# Designing a nanobody against ribosomal protein uS9

The target is small ribosomal subunit protein uS9 from Elusimicrobiota: MGKNEAVRATGRRKNAIAQVRVLPKGEGKITVNAKPVEIYFNGLPHQVRDVRSPLEVIESAKGNDYVVKVIGGGISGQAGAARHAIARALVKVDEKNKKALKAAGFLTRDPRMVERKKSGQPKARKRFQYSKR

The starting nanobody, numbered sequentially along the chain: QVKLQESGGGLVQPGESLTLSCAVSVRLSTVHKMGWYRQAPGKQREMVASIAIDGITKYLDSVKGRFTVSRDNTKNTVKLQMNSLKPEDTAIYYCNAKRYRNGRESEYWGQGTQVTVSS

Predicted structure:
């Protein structure tokens, strides 16, 4: 069961931050803050579906379990952050996953985030990060 | 927006083979799951075979070993090789595609192609 620590990723949406650890040889189970994802989101189907959606894009991902910790933001933001974290982790598991996950839109933040630079405001571009993906 | 066009259906005798083909109007590398479904008269539509973008296939138990699904990303086609056909395989066969865009999953269906295996 090796190096669970070897595959970790962070995701963000709005003010929410998610960290995921991938456990190999699992059954597609996802926990969020030590609760099953269905329990954490109080049965809200949209949030649960969002968090699980990277596993629908990458079928082999259902062979792992995922331990997610979320902080900040609201429920919708936390689900998006978790989805983002899982998708980024799946790229680390196998780089070939990147194209499908990118096409699904799971590797980018929600464009409606308040820290978007889209407006062209010249706020000294130190805040910009280069995407390495 | 994804258009699916099936071909290859027809009338055959038991034991013969057919190859169904599905042409896809978008780059297949953006479609995370392709499938073949069938619907016989009086029955519900059922999944016959699926192939995910990562290559994982699944089959209905009654066709396993006889049917093979494959995808060719360069030709943007998905094929279903159907060997050892039986009268019970008679149905309309539909191509199905699932694609996520902007965080939402969309499902697309072809118009279907008739496969008839005479008894």
């Amino acid at each position: 069961m090796g190096k669970n620590e070897a595959v970790r990723a962070t995701g963000r949406r709005k003010n929410a931050i998610a960290q995921v650890r991938v456990l190999p040889k699992g059954e597609g189970k996802i926990t969020v803050n030590a609760k099953p994802v269905e329990i954490y989101f109080n049965g809200l189907p949209h949030q649960v579906r969002d968090v699980r959606s990277p596993l629908e894009v990458i079928e082999s991902a259902k062979g792992n379990d995922y331990v997610v910790k979320v902080i900040g933001g609201g429920i919708s933001g936390q689900a998006g952050a978790a989805r983002h974290a899982i998708a980024r982790a799946l790229v680390k598991v196998d780089e070939k996953n990147k194209k499908a996950l990118k096409a699904a839109g799971f590797l980018t933040r929600d464009p409606r985030m308040v820290e978007r630079k889209k407006s062209g405001q010249p706020k000294a571009r130190k805040r910009f990060q280069y995407s390495k993906r | 927006q994804v258009k699916l066009q099936e071909s290859g259906g027809g009338l055959v005798q038991p034991g013969e083979s057919l190859t169904l083909s599905c042409a896809v109007s978008v780059r297949l590398s953006t479609v995370h799951k392709m499938g073949w479904y069938r619907q016989a008269p009086g029955k519900q539509r059922e999944m016959v075979a699926s192939i995910a973008i990562d290559g994982i296939t699944k089959y209905l138990d009654s066709v396993k070993g006889r049917f093979t699904v494959s995808r060719d990303n360069t030709k943007n086609t998905v094929k279903l090789q159907m060997n050892s056909l039986k009268p019970e395989d008679t149905a309309i066969y539909y191509c199905n595609a699932k694609r996520y865009r902007n965080g939402r999953e969309s499902e697309y269906w072809g118009q279907g192609t008739q496969v008839t295996v005479s008894s």

Every structure and binding outcome here is a computed prediction, not a measurement.

## 1. S29Q/K33N/D54H

Is predicted binding enhanced by S29Q/K33N/D54H?

Result: No, it is greatly diminished.

In the starting design, CDR1's Ser29 grazes target Lys99, and Lys33 forms a salt bridge with target Glu59. CDR2's Asp54 hydrogen-bonds to the target backbone at Glu59 and Ser60, and to the Ser60 side chain. The variant has no reliable pose, so its contacts cannot be read, though losing two polar anchors together is a plausible cause.

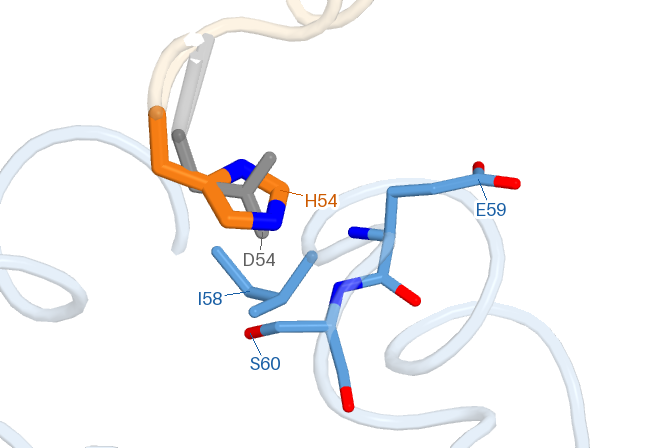
D54H with the variant overlaid on the earlier pose, showing the old side chain in gray, the new one in orange and target Ile58, Glu59 and Ser60 in blue. Only one of the repeated predictions is pictured each time, with dashes for its possible hydrogen bonds; some don't hold up in repeat predictions, and the text doesn't count them.

## 2. K33R/K98G

Would K33R/K98G be expected to bind more weakly or more strongly than the parent, the best design so far?

Result: More weakly, most likely.

Arg33 keeps the positive charge but loses the salt bridge to target Glu59. CDR3 position 98 makes no stable target contact as either residue, although glycine could loosen the loop. Either substitution may be responsible.

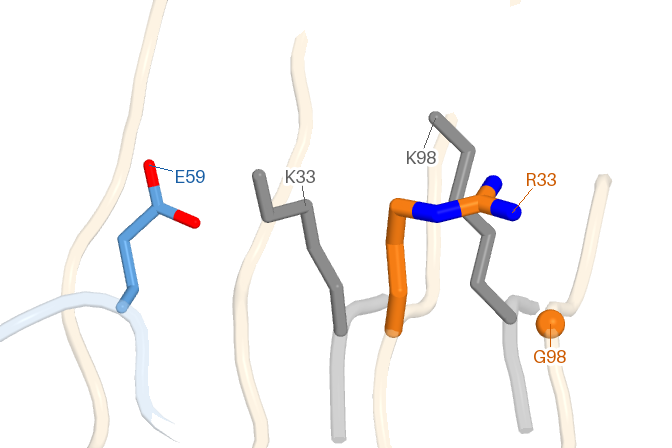
K33R/K98G, shown with target Glu59.

## 3. S29W/I53V

Is S29W/I53V predicted to outperform the parent at binding?

Result: Yes, it outperforms.

Where serine only brushed target Lys99, Trp29 rests against both Lys99 and Ala103. A broad ring suits the hydrocarbon stem of a lysine and the methyl of an alanine. In CDR2, Val53 keeps isoleucine's contact with target Ala100. The added packing may explain the gain, but the substitutions are not separated here. Both carry forward.

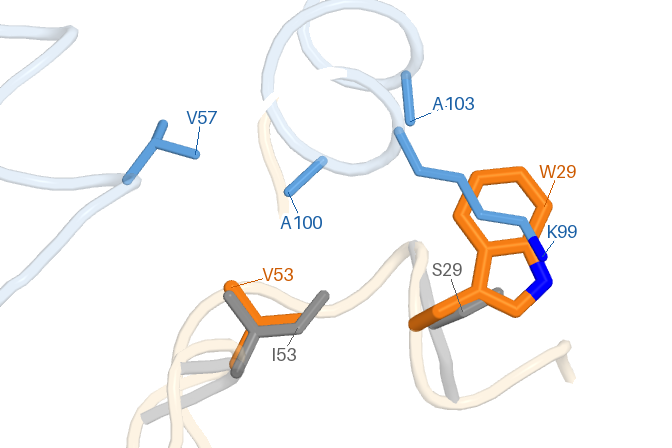
S29W/I53V near target Val57, Lys99, Ala100 and Ala103.

## 4. H32S/D54H/G103T

What is the predicted verdict on H32S/D54H/G103T: tighter, looser or the same binding?

Result: Much looser.

In the parent, CDR1's His32 leans on target Val57, Asp54 supplies its hydrogen bonds, and CDR3's Gly103 skims target Arg83, Ala104 and Phe106. The variant cannot be placed with confidence. Both designs containing D54H have now lost their pose, which casts suspicion on it without isolating it.

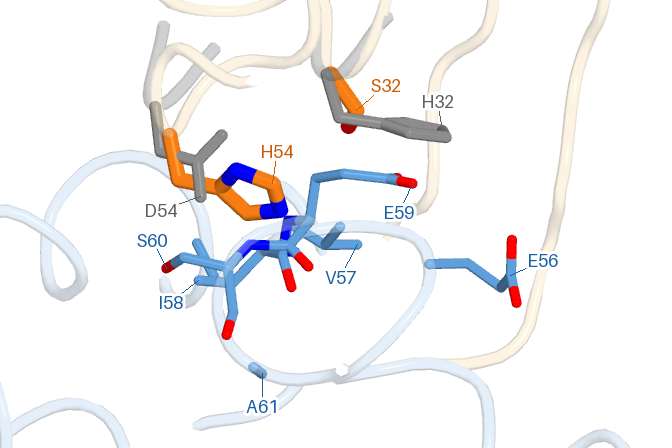
D54H and H32S overlaid on the earlier pose, beside target Glu56 through Ala61.

## 5. I56L

Does predicted binding go down after I56L?

Result: Yes, it goes down.

CDR2 position 56 lies against target Glu59 as either isoleucine or leucine, so the contacts do not explain the drop. Isoleucine branches closer to the backbone, and that shape may fit better here.

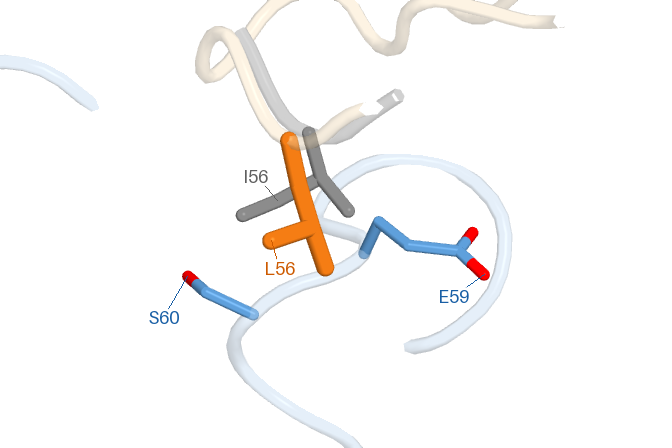
I56L beside target Glu59 and Ser60.

## 6. K33A/I56T

Which is predicted to bind more strongly, K33A/I56T or the parent?

Result: The parent, by a wide margin.

Ala33 cannot form the salt bridge to target Glu59. Thr56 still touches that glutamate, but is smaller and more polar than isoleucine. The binder's His32 gains a hydrogen bond to the backbone of target Glu56, apparently too little to compensate. The loss could come from either position.

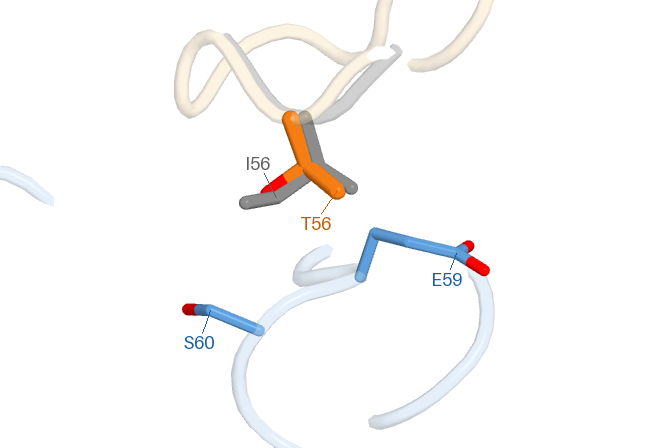
I56T beside target Glu59 and Ser60.

## 7. N102Q

Does N102Q enhance predicted binding?

Result: No, it is essentially unaltered.

CDR3's Asn102 has no persistent target contact, and the slightly longer Gln102 only grazes target Ala104. This side chain seems to contribute little, and the parent keeps asparagine.

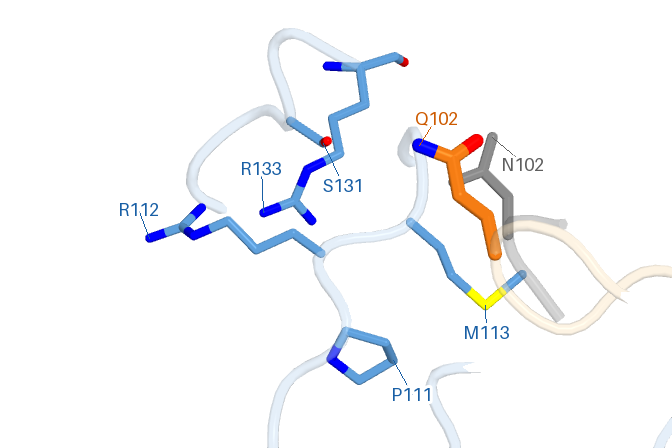
N102Q, shown with target Pro111, Arg112, Met113, Ser131 and Arg133.

## 8. W29D

Would W29D be expected to bind more weakly or more strongly than the parent?

Result: More weakly, most likely.

Asp29 still touches target Lys99, adding a salt bridge to it and a backbone hydrogen bond with target Ala100. But tryptophan's contact with target Ala103 disappears, and the binder's Arg27 now sits near the like-charged Lys99. Exposed salt bridges compete with water, so covering this patch with a ring is probably worth more than pairing its charge.

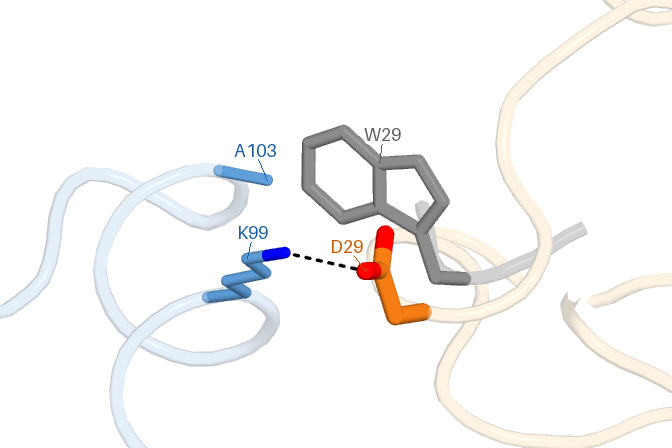
W29D near target Lys99 and Ala103.

## 9. W29D/V53I

Is W29D/V53I predicted to outperform the parent?

Result: No, it underperforms.

Asp29 again trades packing on target Ala103 for a salt bridge with Lys99, and the binder's Arg27 again approaches that lysine. Ile53 touches target Ala100 just as valine does, while the binder's Gly103 gains a backbone hydrogen bond with target Ala104. Restoring isoleucine does not rescue W29D.

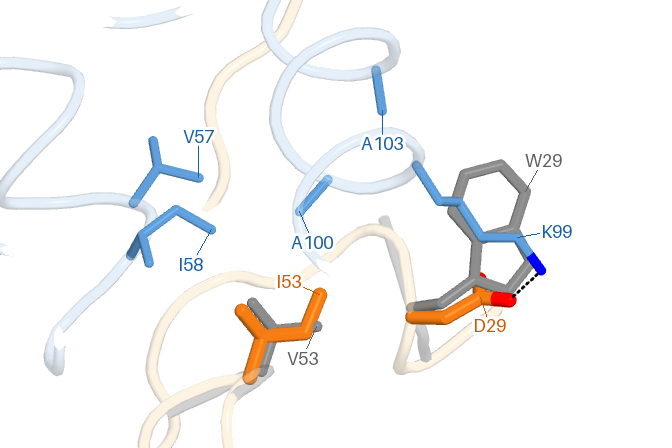
W29D/V53I near target Val57, Ile58, Lys99, Ala100 and Ala103.

## 10. A52P/Y100K

Is predicted binding tighter, looser or the same with A52P/Y100K?

Result: Far looser.

In the parent, CDR2's Ala52 touches target Glu59, and CDR3's Tyr100 sits against target Ser53, Val57, Ala104 and Phe106. No dependable pose emerges for the variant. Lysine would bring a charge into a mostly nonpolar site, and proline could distort CDR2; either might be enough.

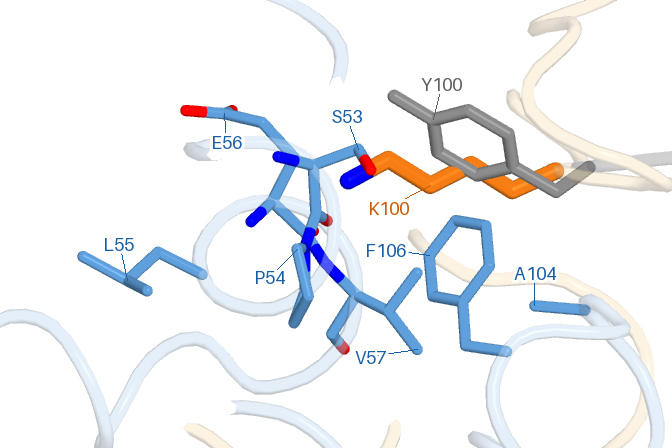
Y100K overlaid on the earlier pose, near target Ser53, Val57, Ala104 and Phe106.

## 11. Y100F

Does Y100F lower predicted binding?

Result: No, it raises it instead.

Phe100 keeps all of tyrosine's packing partners and adds target Glu56, even as the binder's Glu105 comes close to that like charge. Only a hydroxyl is removed, which suggests that this largely hydrophobic site prefers a plain ring. Y100F joins the parent.

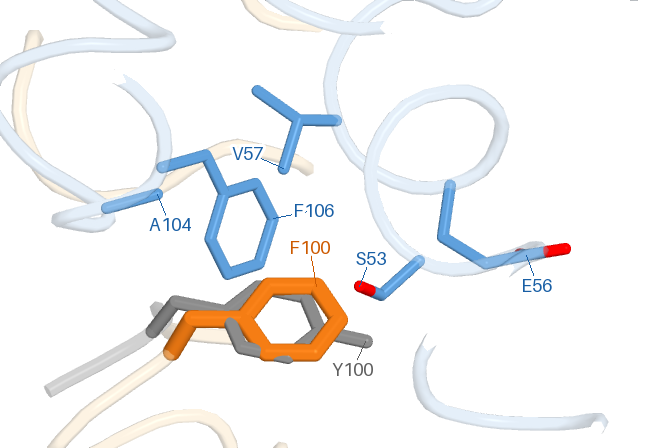
Y100F among target Ser53, Glu56, Val57, Ala104 and Phe106.

## 12. A52N/K98R/G103M

How does A52N/K98R/G103M rank against the parent in predicted binding?

Result: The variant appears stronger.

Asn52 keeps alanine's contact with target Glu59 and adds a hydrogen bond to the backbone of target Val57. Where glycine made only glancing contacts, Met103 lies against target Arg83, Gly105 and Phe106. It and the binder's Asn102 both gain backbone hydrogen bonds with target Ala104. Arg98, like the lysine before it, has no lasting target contact.

The binder's Lys33 loses its salt bridge to target Glu59, so that bridge appears dispensable here. Two like-charge pairings also go: binder Lys33 with target Lys62, and binder Glu105 with target Glu56. No substitution can take sole credit, and all three carry forward.

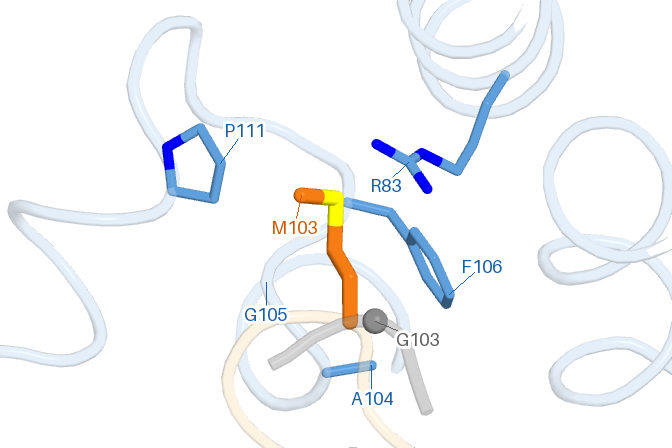
G103M near target Arg83, Ala104, Gly105, Phe106 and Pro111.

## 13. W29S/M103D

Is predicted binding enhanced by W29S/M103D?

Result: No, it is sharply diminished.

Ser29 touches target Lys99 but no longer reaches Ala103. Asp103 forms a salt bridge with target Arg83, yet gives up methionine's packing, and binder positions 102 and 103 both lose their backbone bonds to target Ala104. As with W29D, a new charge pair seems a poor exchange for nonpolar contact, though two positions change here.

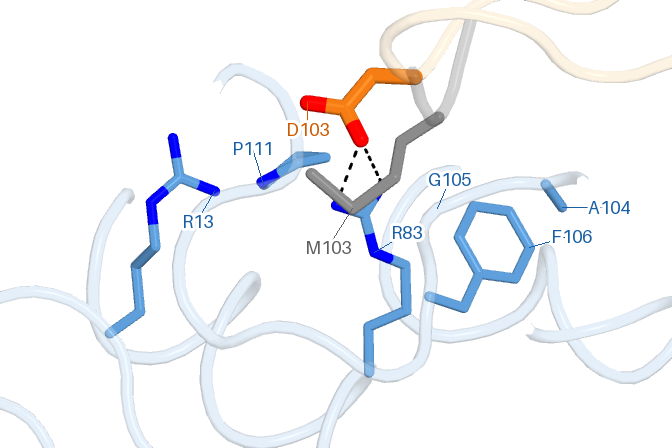
M103D near target Arg83, Ala104, Gly105 and Phe106.

## 14. D54T/N102S

Would D54T/N102S be expected to weaken or strengthen binding?

Result: Weaken it, most likely, and by a lot.

Thr54 holds none of aspartate's contacts with target Glu59 and Ser60, and the binder's Asn52 lets go of target Val57 and Glu59. Ser102 preserves the backbone bond to target Ala104, so D54T is the likelier cause.

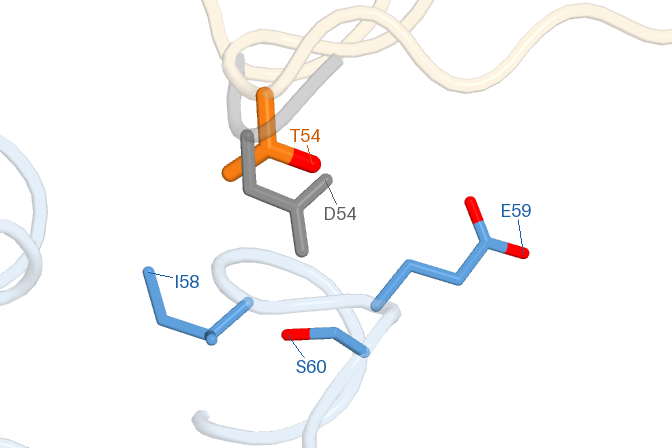
D54T beside target Ile58, Glu59 and Ser60.

## 15. D54Y

Is D54Y predicted to outperform the parent?

Result: No, it underperforms badly.

Tyr54 finds new partners, resting on target Ile58 and hydrogen-bonding to Asn97, but aspartate's bonds to Glu59 and Ser60 vanish. The binder's Asn52 and Val53 also lose their contacts. This single substitution suggests that a compact carboxylate, well suited to accepting backbone hydrogen bonds, helps seat much of CDR2.

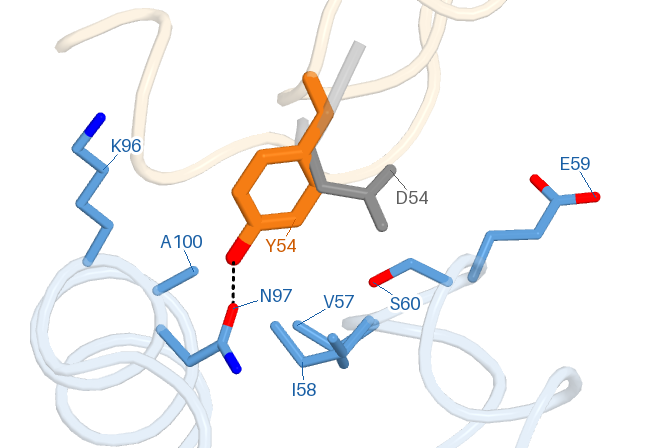
D54Y near target Ile58, Glu59, Ser60, Asn97 and Ala100.

## 16. H32K/R101Q

What is the predicted verdict on H32K/R101Q: tighter, looser or the same?

Result: Much looser.

The parent's His32 packs against target Val57, while CDR3's Arg101 only brushes target Ala103 and Ala104. The variant's pose is too uncertain to interpret. Both designs that replace His32 fare poorly, hinting that its ring matters, but neither changes it alone.

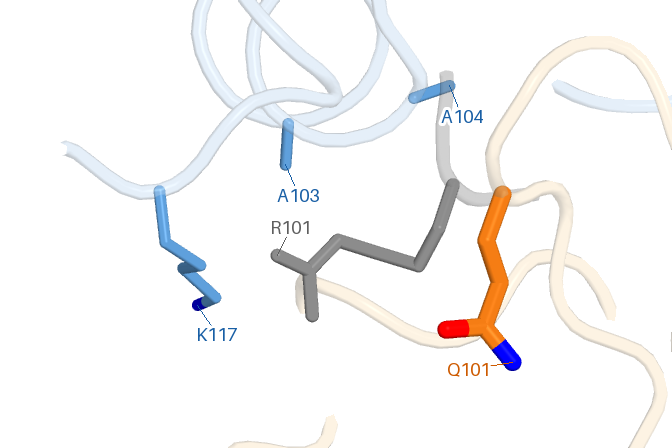
R101Q overlaid on the earlier pose, with target Ala103, Ala104 and Lys117.

## 17. F100I

Does predicted binding fall after F100I?

Result: Yes, it falls steeply.

Ile100 still touches target Ala104 and Phe106 but loses Ser53, Glu56 and Val57, and the binder's Met103 slips off target Gly105. Hydrophobicity alone seems insufficient: spanning this site apparently takes the reach and flat face of an aromatic ring.

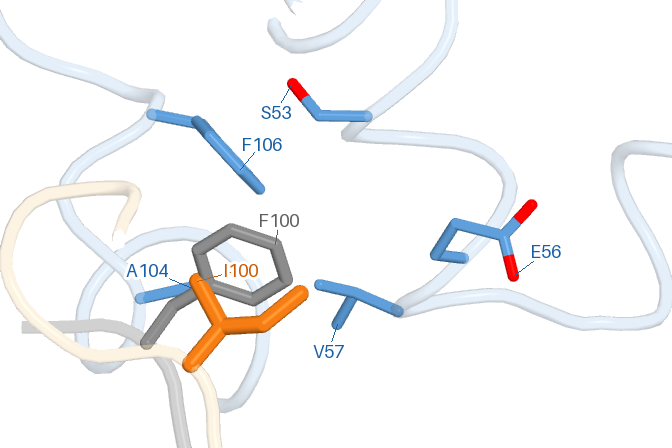
F100I among target Ser53, Glu56, Val57, Ala104 and Phe106.

## What this target wants

The best design overall is design 12, which carries S29W/A52N/I53V/K98R/Y100F/G103M. It has a confidently modelled interface and is predicted to bind far better than the starting nanobody.

Its sequence is: QVKLQESGGGLVQPGESLTLSCAVSVRLWTVHKMGWYRQAPGKQREMVASINVDGITKYLDSVKGRFTVSRDNTKNTVKLQMNSLKPEDTAIYYCNARRFRNMRESEYWGQGTQVTVSS

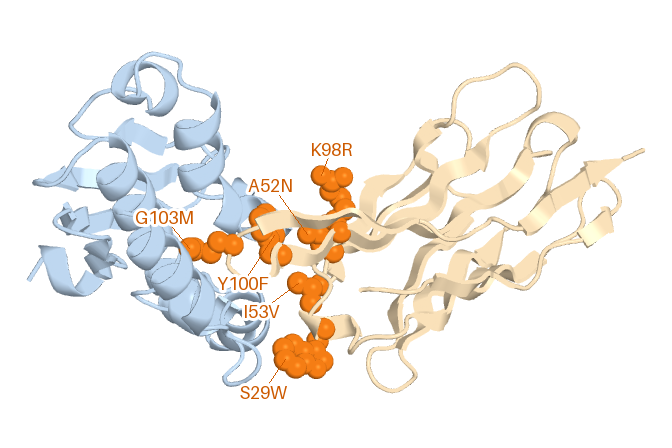
The final complex, with the target in pale blue, the binder in pale orange and side chains that differ from the start as orange spheres.

The predictions favor a binder that joins a polar anchor to broad nonpolar packing. The anchor is Asp54, hydrogen-bonded to target Glu59 and Ser60; every design replacing it fares far worse. Around it, the best design has Asn52 bonding to the backbone of target Val57, Lys58 pairing with target Glu59, and Ile56, preferred over leucine, against that same helical stretch.

For packing, the predictions favor phenylalanine at binder position 100, bridging target Ser53, Glu56, Val57, Ala104 and Phe106, and tryptophan at position 29, covering target Lys99 and Ala103. Methionine at position 103 appears to suit target Arg83 and the Gly105–Phe106 loop, although it is never tested alone. The binder's His32 and Val53 complete the surface against target Val57 and Ala100, respectively.

The predictions argue against replacing Asp54, giving up the ring at position 100, or trading packing at positions 29 and 103 for salt bridges. On this target, a nearby positive charge is not reason enough to add an aspartate.